Side-chain changes in a minibinder against a Nonomuraea anti-sigma factor antagonist

The target was an anti-sigma factor antagonist from Nonomuraea.

Target sequence: MMSAGETPAPAPLRLTSSTAGDIAVITVEGVLDATTRQQFADHLDQAGTSIILDLAGAVFMDSRALGLIIHHWQASQAAGGKFALIGVDYRRAKIMWITGLAKVLPLYDDLDAALAALA

Starting binder sequence: SIEKKLKFIRILLKKFGYDPEESYEEFKELMKIMAKEQGETFEEWVSRLSKEQVKEHVKDPEILKEFKKLN

Here is the predicted structure of the unmutated complex.
Amino acid sequence: MMSAGETPAPAPLRLTSSTAGDIAVITVEGVLDATTRQQFADHLDQAGTSIILDLAGAVFMDSRALGLIIHHWQASQAAGGKFALIGVDYRRAKIMWITGLAKVLPLYDDLDAALAALA
Amino acid sequence: SIEKKLKFIRILLKKFGYDPEESYEEFKELMKIMAKEQGETFEEWVSRLSKEQVKEHVKDPEILKEFKKLN
């Protein structure tokens, strides 16, 4: 019988960062919901004013995660920074289309497309 | 009416896995922010969005049934 504290829990969210010039490239793998909200918020807060957020590995995002994304998009615009979303899968992120957010947010297919648009 | 169009959006949210009682007001606030970014009123945003969603789901009889109930 395994004790409750003995199994290492795989993170429901994995965030990794790299850079492309002056832009933080943040890769999301897993779930963006209430259980991971603070981790996601802290990572975005540390990324600076120019962000490319790679959502290809995001399997779910709730309304609060979208709010954080929009907040940072607005903050980047206010600071004169750059912001883009890449890898957004229509099937898994349908909420962006149902609410109309996908039409306004700077979505690109991949990193190369985002870097070209932001140049 | 805007209220019927918002009901339609709410039904779509539920169909795609979002509990409207938990998240609908948050999504409304996000839509208001985005409408302002586009230079639209919230009513204009919702009106255009509902038309787009009807077109997007024209082949889904359950969604069209719900839309017809609201008209």

All structures were computed models, and the binding outcomes drawn from them were predictions rather than measurements.

In the first step, L12Y/S23T left the binder weaker in prediction than its parent, the starting design. Binder Leu12 had rested against target Ile98, and binder Ser23 had grazed target Ser63. The variant could not be placed reliably on the target, so crowding by the larger side chains was only a possible explanation.

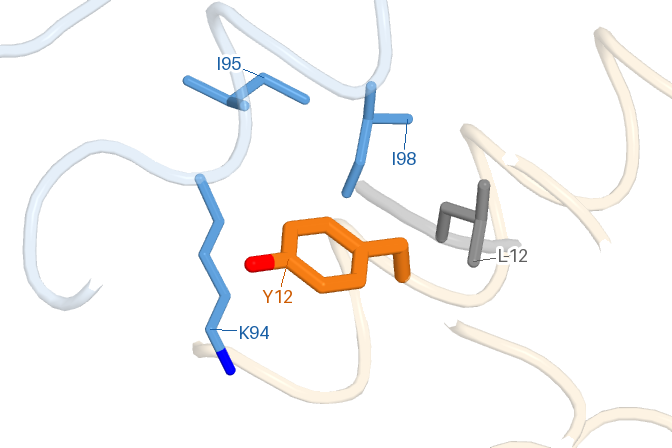
L12Y near target Lys94, Ile95 and Ile98, with the old side chain gray, the new one orange and target residues blue. These views use one predicted model apiece and draw its polar contacts as dashes; the description keeps to bonds found in a majority of the models.

For Y18W/W45K, the computed result was a large loss relative to the parent. Binder Tyr18 and Trp45 had each combined ring packing with a hydrogen bond to the target backbone, at Met61 and Thr99 respectively. No dependable complex emerged, suggesting that one or both served as anchors.

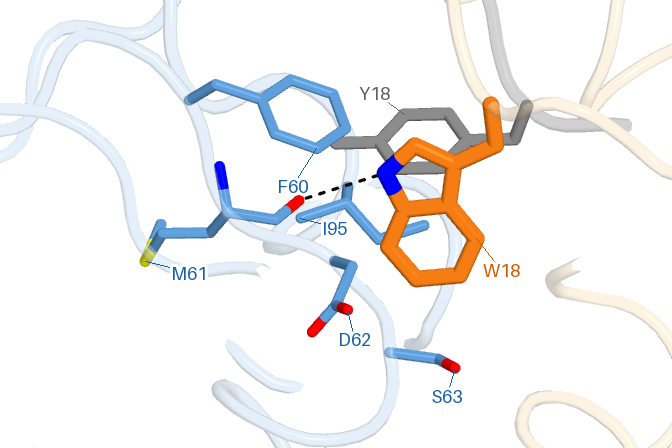
Y18W near target Phe60, Met61 and Ile95.

With L49N/Q53V, modeled binding held about steady, and the parent was kept. Binder Asn49 traded packing against target Ile98 and Thr99 for hydrogen bonds to the backbone of Ile98 and Gly100. Binder Val53 still met target Ile98 but lacked glutamine's bond to the Trp97 backbone. The two exchanges may have offset each other.

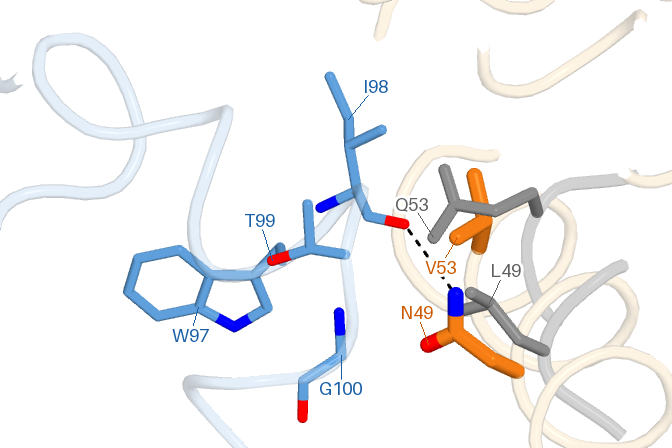
L49N/Q53V beside target Trp97 through Gly100.

L12F/I33F made the design a much weaker predicted binder, with no well-defined placement. Binder Leu12 had met target Ile98, while binder Ile33 had only skimmed target Ile70 and Gln74. This second loss with a ring at position 12 hinted at limited room there, although neither step isolated it.

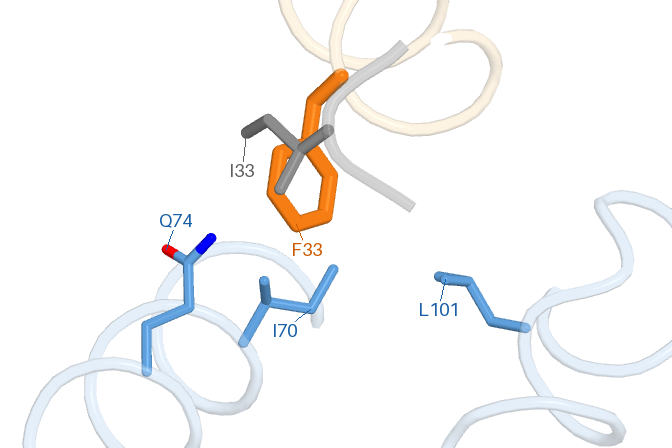
I33F near target Ile70, Gln74 and Leu101.

The E26D/L30Y variant showed a large predicted gain and became the parent. Binder Asp26 preserved the hydrogen bond to target Ser63 and the salt bridge to Arg64 with a shorter, less flexible side chain. Binder Tyr30 lost leucine's contact with target Leu101 but still lay against Leu66, Gly67 and Ile70, and added hydrogen bonds to the backbone of Ser63 and Gly67. Glycine leaves a helix surface open, which plausibly suited a flat ring bearing a hydroxyl, though either change could have contributed.

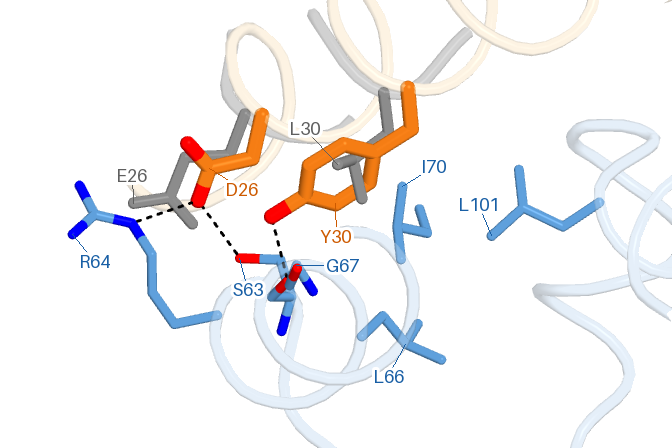
E26D/L30Y with target Ser63, Arg64, Gly67 and Ile70.

When S23G/I33R was tried, modeled binding dropped sharply. Binder Arg33 gave up isoleucine's packing against target Ile70 and scarcely reached Gln74. Binder Gly23 still grazed target Ser63, but binder Asp26 lost its hold on that serine. A helix loosened by glycine and the lost nonpolar contact were both plausible causes.

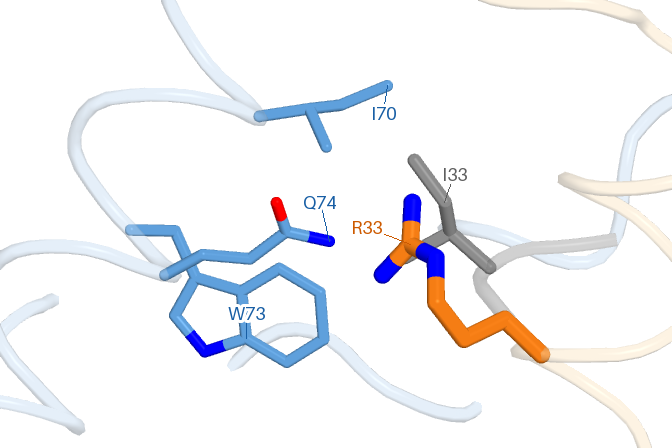
I33R near target Ile70, Trp73 and Gln74.

D26H/F27L/R48L/L49H yielded a weaker predicted binder. Binder His26 formed hydrogen bonds to target Ser63 and Arg64 but no salt bridge, and binder Leu27 and His49 both lost contact with target Thr99. Binder position 48 stayed off the interface. Removing the charge opposite target Arg64 may have accounted for part of the decline.

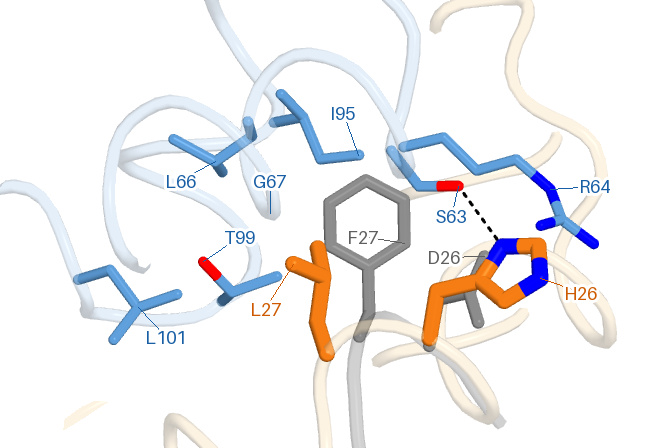
D26H/F27L with target Ser63, Arg64, Ile95 and Thr99.

For E22D/E37R, the prediction was near parity with the parent, which was retained. Binder Asp22, like the glutamate, only brushed target Ser63. Binder Arg37 stayed against target Trp73 while losing Val104 and a hydrogen bond to Gln77, so this site appeared to tolerate either charge.

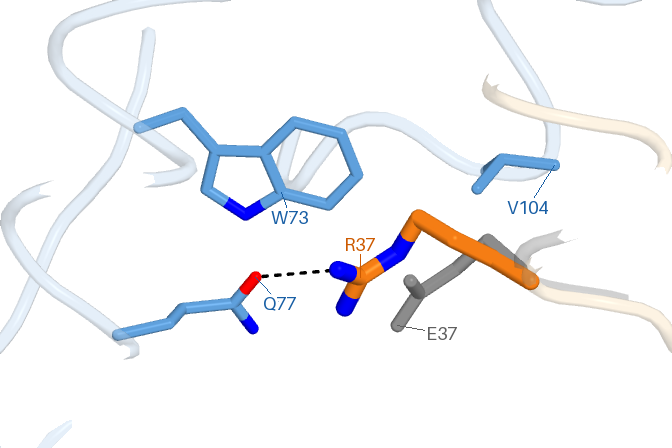
E37R near target Trp73, Gln77 and Val104.

With F27L/E29P, modeled binding rose, and both changes were carried forward. Binder Leu27 kept phenylalanine's contacts with target Ser63, Leu66, Ile95 and Thr99 and added Leu101, perhaps fitting this largely nonpolar patch more closely. Binder Tyr18 switched its hydrogen bonding from the backbone of target Met61 to that of Lys94 and Ile95. Binder Pro29 made no lasting contact, but proline can bend a helix and may have acted indirectly.

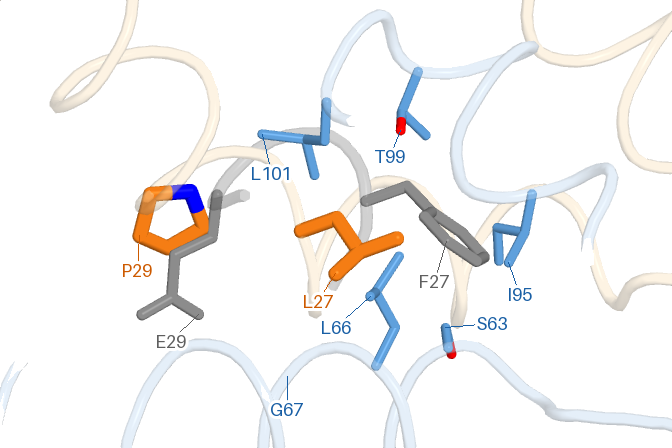
F27L/E29P with target Leu66, Ile95, Thr99 and Leu101.

F16L/S23T/L27F/L49H left the binder far weaker in the model. Binder Leu16 kept its target partners, Lys94 and Ile98, and binder Thr23 pressed against target Ser63. However, binder Phe27 missed target Ile95, while binder His49 exchanged some packing for a bond to the target Ile98 backbone. Binder Tyr18 reverted to target Met61, suggesting that the preceding rearrangement had been undone.

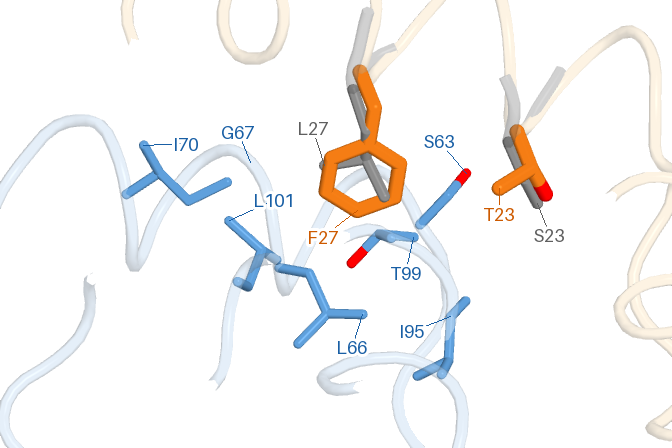
S23T/L27F near target Ser63, Leu66 and Ile95.

Computed binding for F8L/E56K was level with the parent, and neither change was adopted. Binder position 8 had no stable contact in either form. Binder Lys56 lost glutamate's hydrogen bond to target Tyr90 but still leaned on that residue, implying that the bond was dispensable.

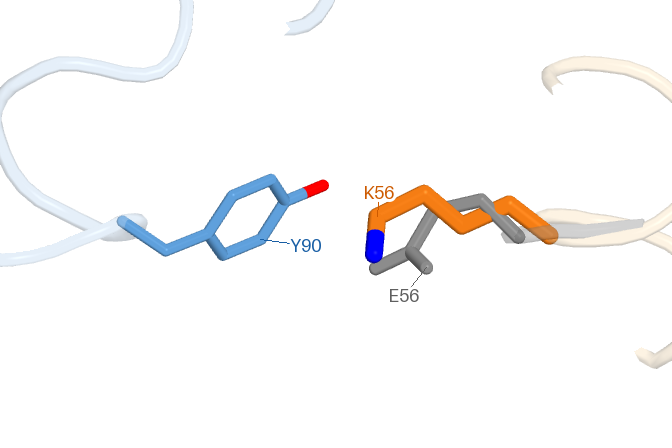
E56K beside target Tyr90.

When L13F/E56K was tried, predicted binding again held steady and the parent stood. Binder Phe13 added target Thr99 to leucine's contacts with Ile95 and Ile98, and binder Lys56 behaved as before. Binder Leu27 and Leu49 lost target Leu101 and Gly100 respectively, so the ring may merely have redistributed packing.

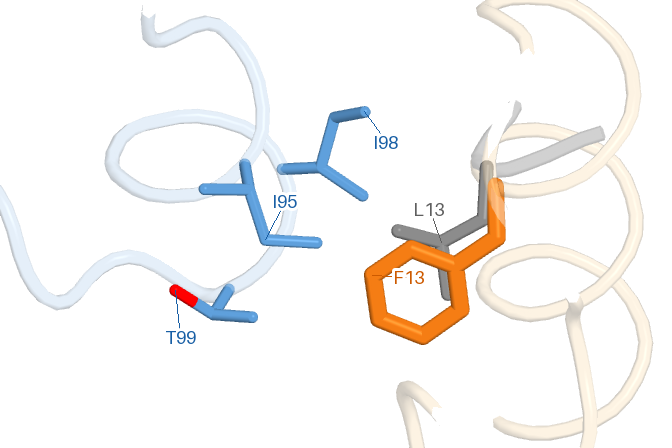
L13F with target Ile95, Ile98 and Thr99.

E22N/M31K/M34F/H57I produced a far weaker predicted binder that could not be positioned with confidence. In the parent, Glu22 had paired with target Arg64, and the two methionines had together covered target Trp73, Thr99, Leu101 and Val104. Binder His57 had been marginal. A lysine charge on that nonpolar surface was a likely liability, alongside the removed salt bridge and a more rigid residue 34.

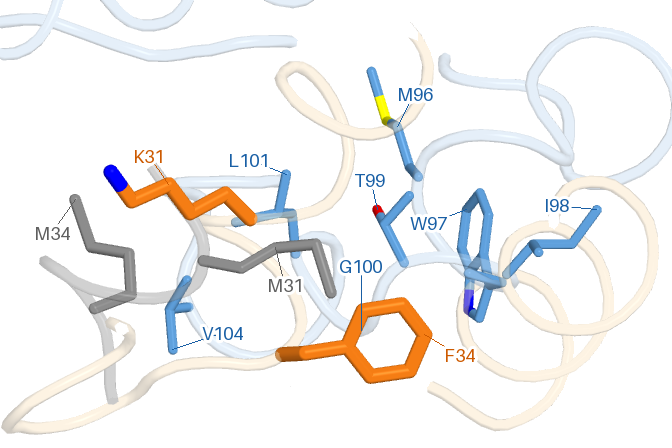
M31K/M34F, overlaid on the parent's pose, near target Thr99, Leu101 and Val104.

For L13Y/Y18I/M31L/L49V, the result was a large computed loss. Binder Ile18 still reached target Phe60 but had no hydroxyl for the backbone of Lys94 and Ile95. Binder Tyr13, Leu31 and Val49 lost target Ile95, Thr99 and Ile98 respectively. New contacts from binder Tyr24 apparently did not compensate.

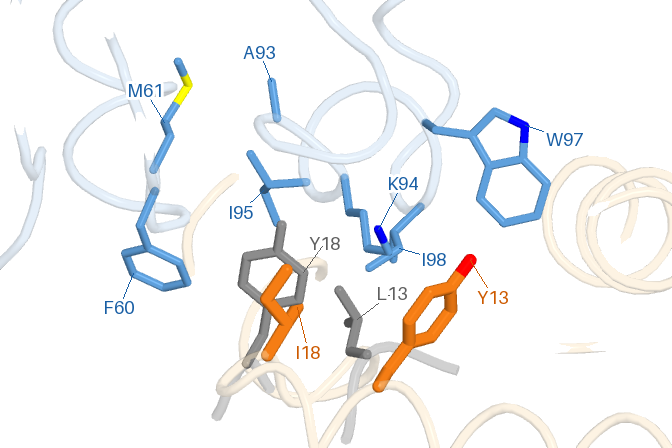
L13Y/Y18I near target Phe60, Lys94, Ile95 and Ile98.

With R10K/L13F, modeled binding was essentially unchanged, and the parent remained. Binder position 10 did not engage the target. Binder Phe13 again gained target Thr99 as contacts with Leu101 and Gly100 lapsed elsewhere, consistent with a ring that was tolerated without net benefit.

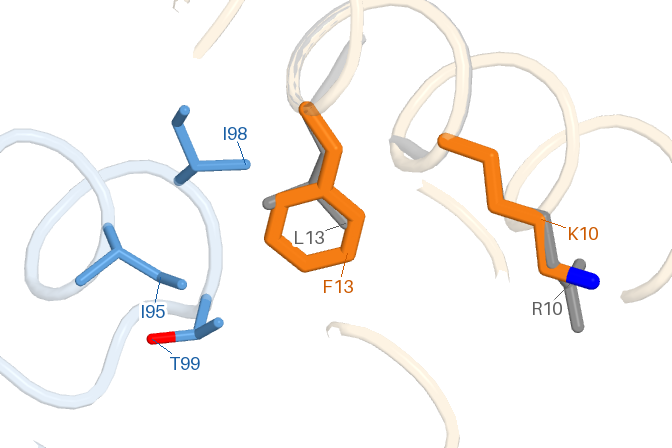
R10K/L13F with target Ile95, Ile98 and Thr99.

E22N/L27V/Q38L/L49E left predicted binding much weaker. Binder Asn22 lost the salt bridge to target Arg64, the shorter binder Val27 retained only target Thr99, and binder Leu38 hardly reached target Val104. Binder Glu49 gained a salt bridge to target Lys103 but left Ile98 and Thr99. The new ion pair seemed a poor substitute for the lost packing.

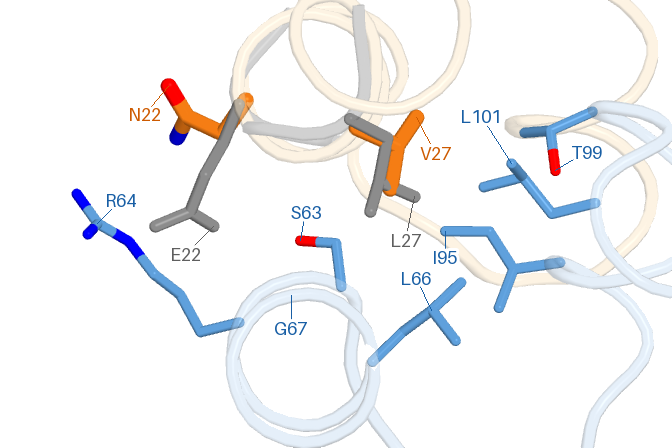
E22N/L27V near target Arg64, Leu66, Ile95 and Thr99.

The R10K/E56K/L64M/K65E variant gave a predicted gain over the parent and replaced it. Of the changed binder residues, only Lys56 touched the target, resting on Tyr90 without the former hydrogen bond. R10K and E56K had each appeared in neutral steps, and the contacts did not explain the improvement.

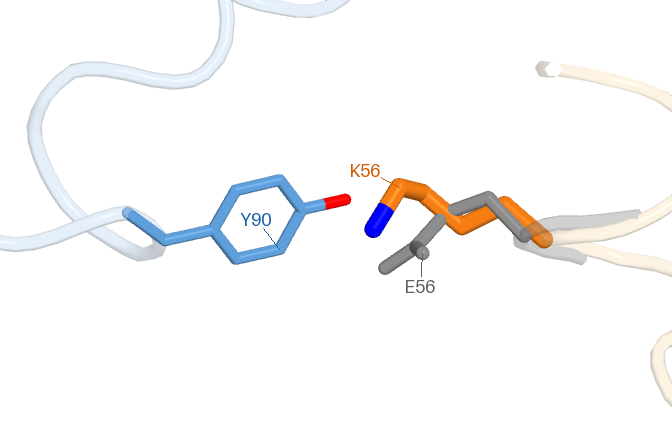
E56K next to target Tyr90.

When S23L/L49M was tried, modeled binding fell steeply. Binder Met49 kept leucine's partners, and binder Leu23 packed against target Ser63 and Ile95, which serine had only grazed. However, binder Tyr18 lost its bonds to the target backbone and binder Leu13 lost target Ile95, suggesting that added bulk displaced neighboring interactions.

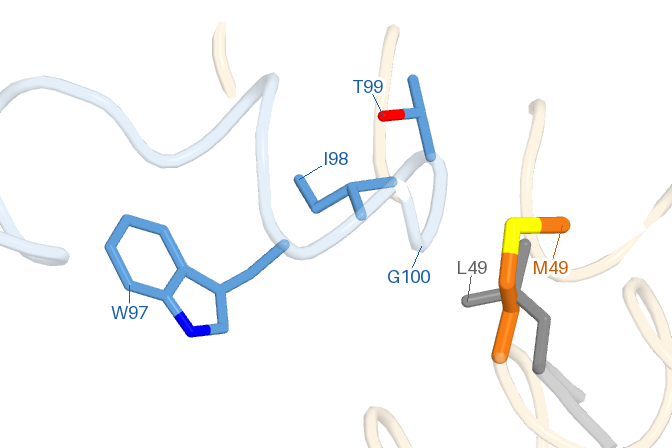
L49M beside target Trp97 through Gly100.

Y30L/T41S made the design a weaker predicted binder. Binder Leu30 retained target Ile70 but lost tyrosine's hydrogen bond to the Gly67 backbone and its packing against Gly67 and Gln74. Because binder position 41 made no stable contact, removal of the tyrosine was the likelier cause.

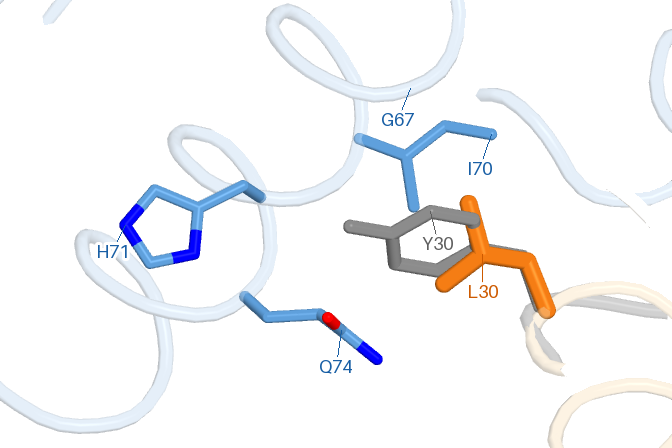
Y30L with target Gly67, Ile70 and Gln74.

The best design carried R10K/E26D/F27L/E29P/L30Y/E56K/L64M/K65E. It had a confidently modeled interface and was predicted to bind far better than the starting design.

Final binder sequence: SIEKKLKFIKILLKKFGYDPEESYEDLKPYMKIMAKEQGETFEEWVSRLSKEQVKKHVKDPEIMEEFKKLN

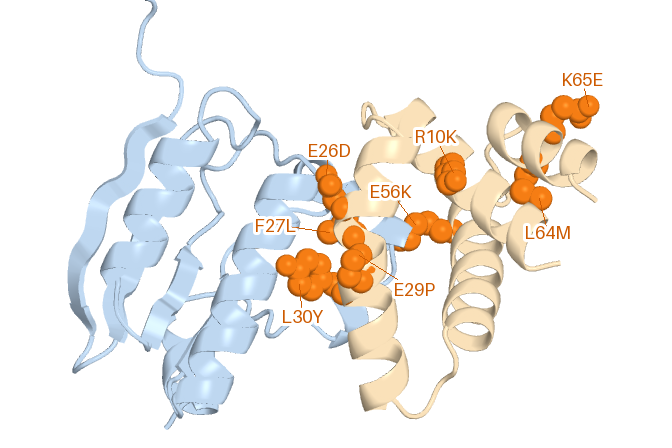
The final complex, with the target pale blue, the binder pale orange and side chains that differ from the start as orange spheres.

Overall, the predictions favored nonpolar coverage of target Leu66, Ile95, Ile98, Thr99, Leu101 and Val104, supplied by binder Leu13, Phe16, Leu27, Met31, Met34 and Leu49. They also favored aromatic side chains able to hydrogen-bond to the target backbone: binder Tyr18 at target Lys94 and Ile95, binder Tyr30 at target Gly67, and binder Trp45 at target Thr99. Acidic residues at binder positions 22 and 26 suited target Arg64, whereas binder positions 37 and 56 accepted either charge. Although every step combined changes, the predictions argued against rings at binder position 12, replacement of Ser23, a side chain as short as valine at 27, lysine at 31 or 45, and removal of either interface tyrosine.